Student: A histidine sits at the heart of this site, on a helix lined with charged side chains. The target is a DinB-like domain-containing protein from Algoriphagus, and the binder is a nanobody, numbered sequentially rather than by an antibody scheme.

The target sequence: MEEANRIKSLFAKQFDGKPWLGVNFTEKLQEVTPEMAAYKITPDTNSIWEILNHIIGWREVVLQGFPQNGYITPSHNYLHPVENTSYLEWEHTLVRLKDSQQDWTEFFETLDESIFDQPFGDKPYTYYELMLGILHHDIYHLGQISLLIKLIPKRLK

The starting nanobody: EVQLVESGGGVVQPGGSLRLSCAASGFTFSRSYMYWYRQAAGIERELIASITYRLRILYVDSVKGRFTISRDNSENTMYLQMNSLRAEDTGLYYCARLKLPSDGPYAVAWYWGQGTLVTVSS

Computed backbone of the complex, before any changes:
């Protein structure tokens, strides 16, 4: 069994399946309204919406970087401010996440596993570590989102 | 340079139809999220429809079933087919693109066309 298929399966389970952790991404995000997503617990904390933009941005830029063996971390770290908080704008953000998920699924379906042990450009990790890193990044931020949902004032839920 | 040029607006009676076009240049259209916004007099622009590069489509409730967004990547053009038009659909219609870091590493920016006027009047 190809290792790419194992990674793809874990990535898919975490997104909208039944992961071992018991919470998938799409299920958790359905608890979030645009008002909750835009809310900042303190001025210095990221909102759920900013965190989701950050997840999407990193999923996209890492995948783009594979042909070039590299990417650049921008100063804003994809934590883009949210100016429009309409329901449709939030749904569009969720649809962008779904597009990024399909892009990664197709990547895993077509990749040559000989790339796994190769260094990723000048980074201190391999392609394999980077691919698992995207899964770990999703899980890390799902934890933050889950906590923020509990901290957001009840009046916004 | 990014350019978005809307066309197809006009005056139409209630119940009529119009087809808007947005001709795009200066970016990789086939990998872009594309948007239709509209602005009635005295009101902020509102997102009414969006289409992703994977053809995932969203509409605001007030236009669902009446408007159809589409794109033709070979012509770098997005469309909005507007049927069963109502007076409340009157406004300036904008084609928009959000440049995201996935389009290049450095800037987030909204790009707007000049708008095309739709007037629905009896």
């Amino acid at each position: 069994m190809e290792e790419a298929n194992r990674i793809k399966s874990l990535f898919a389970k975490q997104f909208d399946g039944k992961p071992w952790l018991g919470v998938n991404f799409t299920e958790k995000l359905q608890e979030v309204t645009p008002e909750m997503a835009a809310y900042k617990i303190t001025p210095d904390t990221n909102s759920i919406w900013e965190i989701l933009n950050h997840i999407i941005g990193w999923r996209e830029v890492v995948l783009q970087g594979f042909p070039q063996n590299g990417y650049i971390t921008p100063s804003h770290n994809y934590l883009h401010p949210v100016e429009n908080t309409s329901y449709l704008e939030w749904e569009h953000t969720l649809v962008r996440l779904k597009d990024s998920q399909q892009d990664w699924t197709e990547f895993f379906e077509t990749l040559d596993e000989s790339i796994f042990d190769q260094p990723f450009g000048d980074k201190p990790y391999t392609y394999y570590e980077l691919m698992l890193g995207i899964l770990h990044h999703d899980i890390y931020h799902l934890g933050q989102i889950s906590l923020l949902i509990k901290l957001i004032p009840k009046r916004l839920k | 340079e990014v350019q978005l040029v809307e066309s197809g607006g006009g005056v139409v009676q209630p119940g009529g139809s119009l087809r808007l076009s947005c001709a795009a240049s200066g970016f990789t259209f086939s990998r872009s999220y594309m948007y239709w916004y509209r602005q009635a007099a005295g009101i902020e622009r509102e997102l009414i429809a969006s289409i992703t590069y994977r053809l995932r489509i969203l509409y605001v409730d007030s236009v669902k079933g009446r408007f159809t967004i589409s794109r033709d990547n070979s012509e770098n053009t997005m469309y909005l087919q507007m049927n069963s038009l109502r007076a409340e659909d009157t406004g300036l219609y904008y084609c928009a693109r959000l440049k995201l870091p996935s389009d290049g590493p450095y800037a987030v920016a909204w790009y707007w066309g000049q708008g095309t006027l739709v007037t629905v009047s009896s």

How do they meet?

Tutor: Every structure and outcome here is a computed prediction, with nothing measured in an assay. The histidine, target His92, hydrogen-bonds to binder Tyr35 and Ser50. CDR2 follows the same helix past target Asp99 and Asp103, while CDR3 reaches a second helix and a loop. Each round alters the incumbent, the best design so far.

Student: What happens with arginine in place of the binder's Tyr33 and serine in place of Pro101?

Tutor: Predicted binding is greatly reduced, so the start remains the incumbent. Tyr33, in CDR1, lies against target His92 and Arg96 and hydrogen-bonds to Glu60, while Pro101, in CDR3, rests on target His76, Tyr78 and His80. The variant cannot be placed reliably. Arginine may be repelled by Arg96, but losing the proline could matter as much.

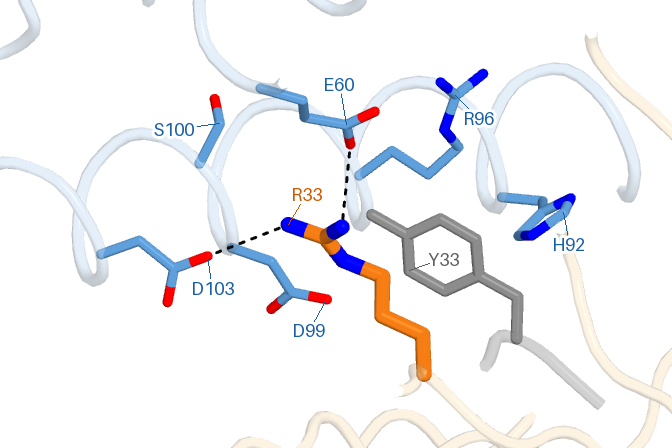
Arginine in place of binder Tyr33, with the old side chain gray, the new one orange, and target residues including Glu60, His92 and Arg96 blue. Dashes in these pictures mark polar contacts in a single prediction; only those that persist from model to model count as bonds in the text.

Student: How about serine in place of Tyr35 and arginine in place of Leu58?

Tutor: That pair sharply reduces predicted binding and is dropped. No trustworthy complex emerges. Serine probably cannot reach target His92 as the CDR1 tyrosine does, and arginine brings charge to where Leu58, in CDR2, nestles among target Leu88, Glu91, His92 and Val95.

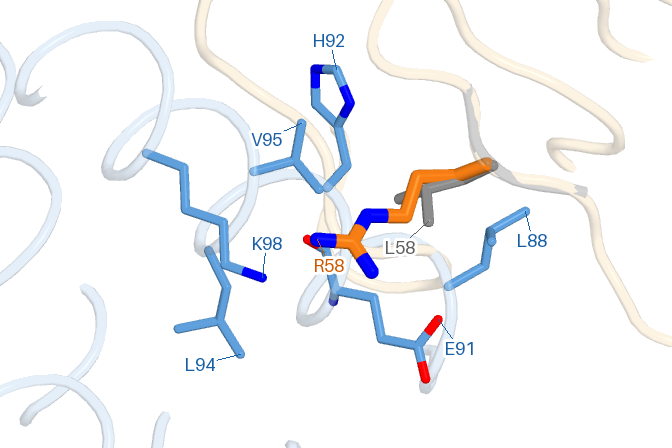
Arginine in place of binder Leu58, overlaid on the earlier pose near target Leu88, Glu91, His92 and Val95.

Student: And serine in place of Thr52?

Tutor: Predicted binding is greatly improved, making this the incumbent. This CDR2 position keeps its hydrogen bond to target Asp99 but no longer presses against it. Binder Tyr33 trades its hydrogen bond to target Glu60 for one to Asp99, and binder Ser50 loses its bond to His92. Removing threonine's methyl group plausibly eases crowding while preserving the useful hydroxyl.

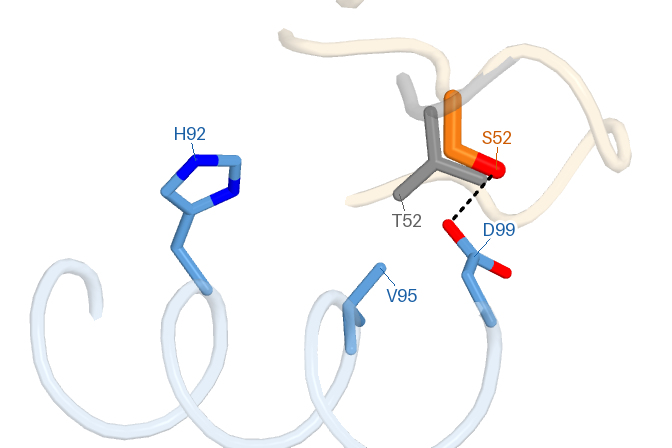
Serine in place of binder Thr52, beside target His92, Val95 and Asp99.

Student: What about glutamine in place of Arg56, with isoleucine in place of Ser102?

Tutor: The incumbent stays, as predicted binding is much reduced. Arg56, in CDR2, forms a salt bridge with target Asp99, hydrogen-bonds to Gln102 and lies along Val95 and Lys98. The shorter, neutral glutamine keeps only Val95. In CDR3, isoleucine touches target Val61 and Gln64, where serine touches Glu60 and Gln64. The lost salt bridge is a likely cost, though this round does not isolate it.

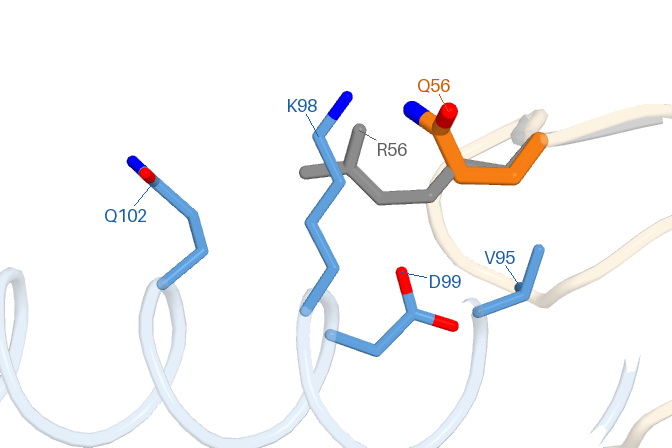
Glutamine in place of binder Arg56, with target Val95, Lys98, Asp99 and Gln102.

Student: Suppose we have lysine in place of Leu58 and threonine in place of Tyr59?

Tutor: Predicted binding is again heavily reduced, and neither change is kept. The variant has no dependable pose. Since Tyr59 only grazes target Leu88, the likelier problem is a charge in the leucine's partly hydrophobic seat.

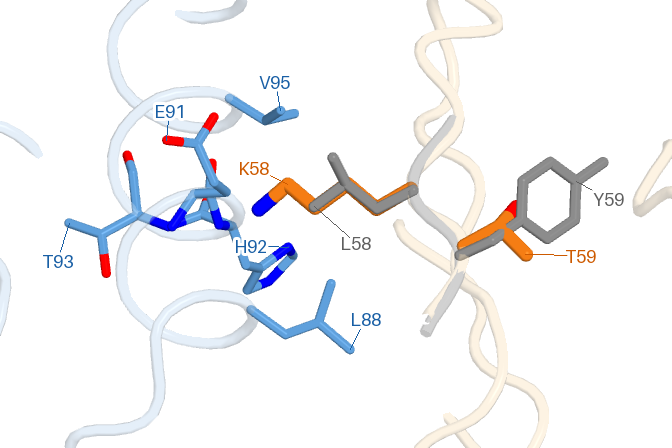
Lysine in place of binder Leu58 and threonine in place of Tyr59, overlaid on the earlier pose near target Leu88, His92 and Val95.

Student: What of asparagine in place of Tyr33 and tyrosine in place of Leu100?

Tutor: They reduce predicted binding, so the incumbent holds. Asparagine merely brushes target His92, Arg96 and Asp99, giving up the ring's packing and the hydrogen bond to Asp99. The new CDR3 tyrosine adds His92 to the leucine's contact with Arg96, apparently without compensating.

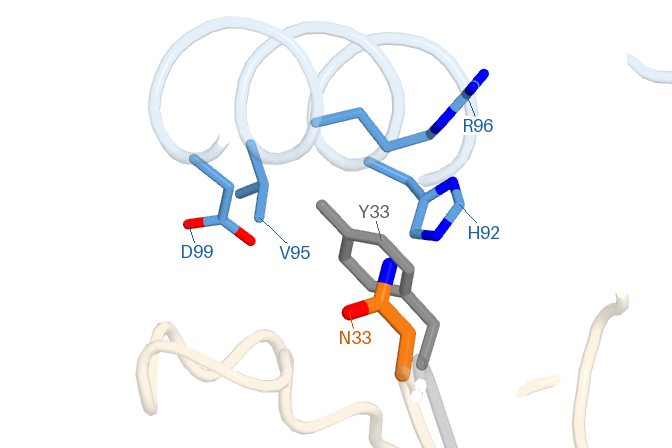
Asparagine in place of binder Tyr33, facing target His92, Arg96 and Asp99.

Student: And lysine in place of Tyr33, with asparagine in place of Val108?

Tutor: A large reduction in predicted binding rules these out. With no credible pose, only the old contacts offer clues. Lysine would put positive charge near target Arg96, and asparagine would make CDR3's nonpolar contact with target His80 polar.

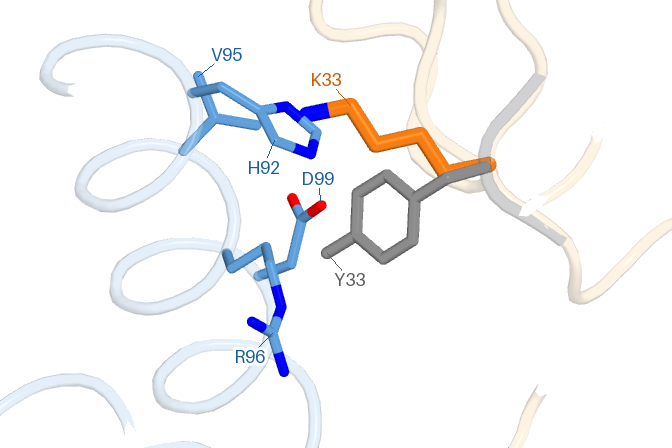
Lysine in place of binder Tyr33, overlaid on the earlier pose beside target His92, Arg96 and Asp99.

Student: What about lysine in place of Arg56 and serine in place of Pro105?

Tutor: Predicted binding is reduced, and the incumbent stands. Lysine preserves the salt bridge with target Asp99, the hydrogen bond to Gln102 and the contact with Val95, but no longer lies along Lys98. In CDR3, serine gives up the proline's contact with target Ile72, and elsewhere binder Arg54 stops pressing against target Asp103. Looser packing may be the cost, though the two changes cannot be separated.

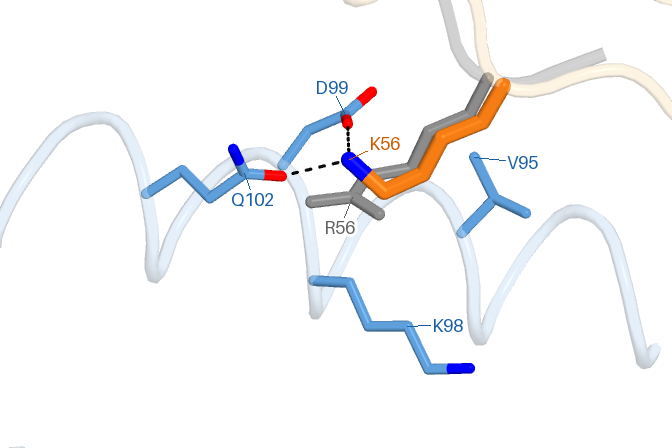
Lysine in place of binder Arg56, near target Val95, Lys98, Asp99 and Gln102.

Student: What follows from serine in place of Leu100 and glycine in place of Ala109?

Tutor: Predicted binding is improved, and both join the incumbent. Direct contacts do not explain it: the leucine's contact with target Arg96 disappears, and neither new residue touches the target steadily. However, binder Pro101 gains contact with target Val61, and binder Val108 with target His76, so smaller side chains may let CDR3 settle differently.

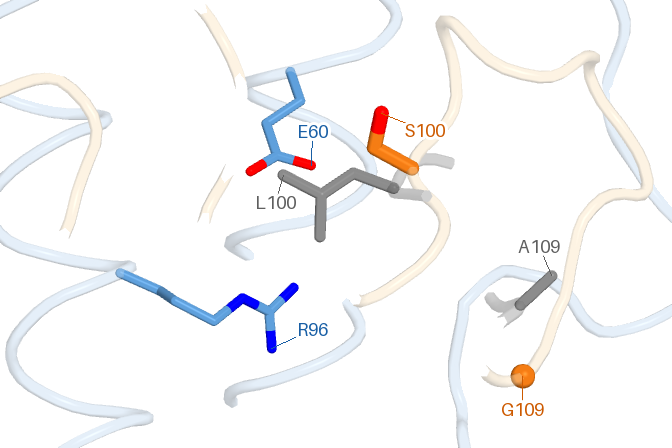
Serine in place of binder Leu100 and glycine in place of Ala109, with target Glu60 and Arg96.

Student: How does histidine in place of Tyr53 fare?

Tutor: It reduces predicted binding and is set aside. Either ring at this CDR2 position lies against target Asp99 and Asp103 and hydrogen-bonds to the latter. The losses appear elsewhere, suggesting a subtle shift in fit: framework Tyr37 loses its hydrogen bond to target Glu89, and binder Tyr106 leaves target Ile72.

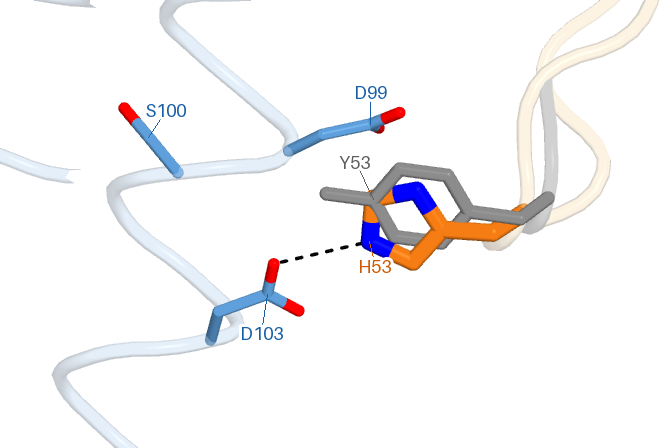
Histidine in place of binder Tyr53, near target Asp99 and Asp103.

Student: What about valine in place of Arg54 and arginine in place of Tyr106?

Tutor: Predicted binding is severely reduced, leaving the incumbent as it is. Arg54, in CDR2, forms salt bridges with target Asp103 and Glu106, which valine cannot do. Tyr106, in CDR3, leans on target Ile72 and Pro74. The variant's placement is uncertain, and either change could be responsible.

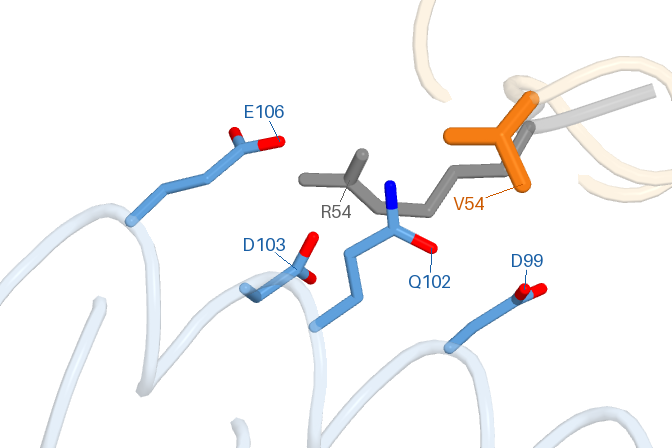
Valine in place of binder Arg54, overlaid on the earlier pose by target Asp99, Gln102, Asp103 and Glu106.

Student: And tyrosine in place of Ser52, with lysine in place of Leu58?

Tutor: Here too predicted binding is greatly reduced, and both are discarded. No convincing pose forms. A bulky ring probably crowds target Asp99, while lysine again replaces a hydrophobic side chain beside target Leu88 and Val95.

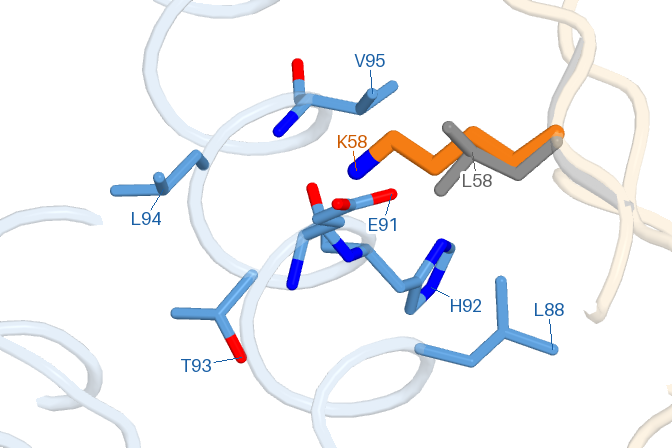
Lysine in place of binder Leu58, overlaid on the earlier pose among target Leu88, Glu91, His92 and Val95.

Student: What happens with leucine in place of Arg56 and aspartate in place of Leu58?

Tutor: Predicted binding is strongly reduced, so neither carries forward. The pose is unresolved, but leucine cannot reproduce the arginine's bonds to target Asp99 and Gln102, even though it removes a positive charge near Lys98. Aspartate also seems a poor partner for target Leu88 and Val95.

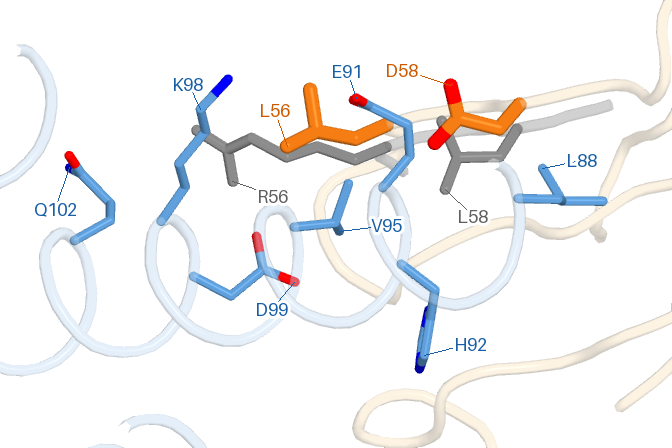
Aspartate in place of binder Leu58 and leucine in place of Arg56, with target Leu88, Val95, Lys98 and Asp99.

Student: How about aspartate in place of both Tyr33 and Tyr106?

Tutor: Together they improve predicted binding and enter the incumbent. Asp33 touches and hydrogen-bonds to target His92, despite the like charge of nearby Asp99. Asp106 exchanges packing against target Ile72 and Pro74 for hydrogen bonds to the side chain and backbone of Ser75. Binder Ser50 regains its bond to His92, and the backbone of binder Ala107 bonds to target His76, though that of binder Ser102 releases target Gln64. The new polar contacts seem to outweigh the losses, but neither aspartate can take sole credit.

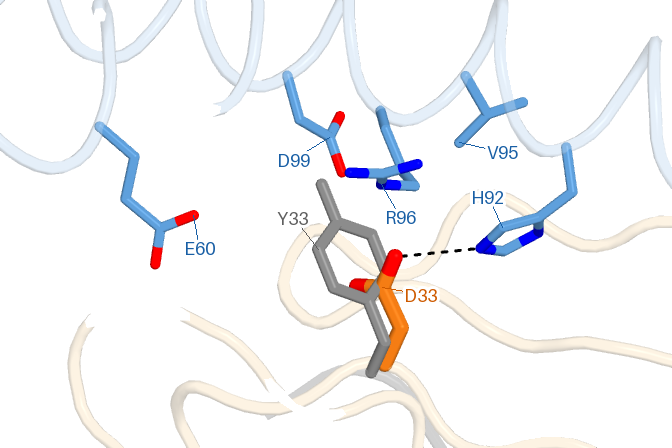
Aspartate in place of binder Tyr33, with target Glu60, His92, Arg96 and Asp99.

Student: And serine in place of Asp106?

Tutor: Predicted binding is essentially unchanged, and the incumbent keeps aspartate. Serine loses the bonds to target Ser75 and only skims His76, but the backbone of binder Pro105 gains a hydrogen bond to that histidine, which may compensate.

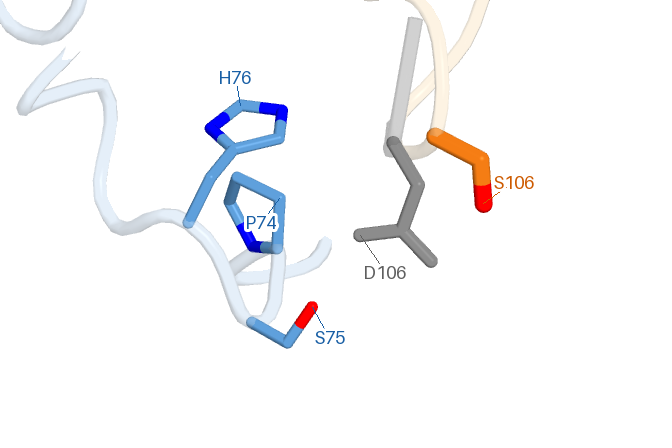
Serine in place of binder Asp106, beside target Pro74, Ser75 and His76.

Student: Which design is best overall?

Tutor: The one carrying Asp33, Ser52, Ser100, Asp106 and Gly109. Its predicted binding is greatly improved over the start, and its interface is modelled with confidence.

Its sequence: EVQLVESGGGVVQPGGSLRLSCAASGFTFSRSDMYWYRQAAGIERELIASISYRLRILYVDSVKGRFTISRDNSENTMYLQMNSLRAEDTGLYYCARLKSPSDGPDAVGWYWGQGTLVTVSS

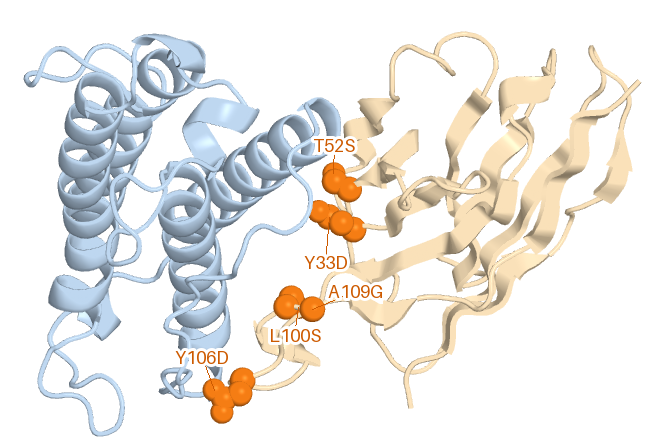
The whole final complex, with the target pale blue, the binder pale orange and the side chains that differ from the start as orange spheres.

Student: So what does this target want from a binder?

Tutor: The predictions favor a CDR2 matched to the target helix: arginines at 54 and 56 for target Asp99, Asp103 and Glu106, and leucine at 58 against target Leu88 and Val95. Single changes support serine over threonine at binder position 52 and tyrosine over histidine at 53. The other preferences come from paired changes and are less certain.

Around target His92, the predictions favor hydrogen-bonding partners, namely binder Asp33, Tyr35 and Ser50. In CDR3 they favor small residues at 100 and 109, with aspartate or serine at 106. The things to avoid in the binder appear to be positive charge at 33, bulk at 52, either charge at 58, and giving up the arginines that face the target's acidic side chains.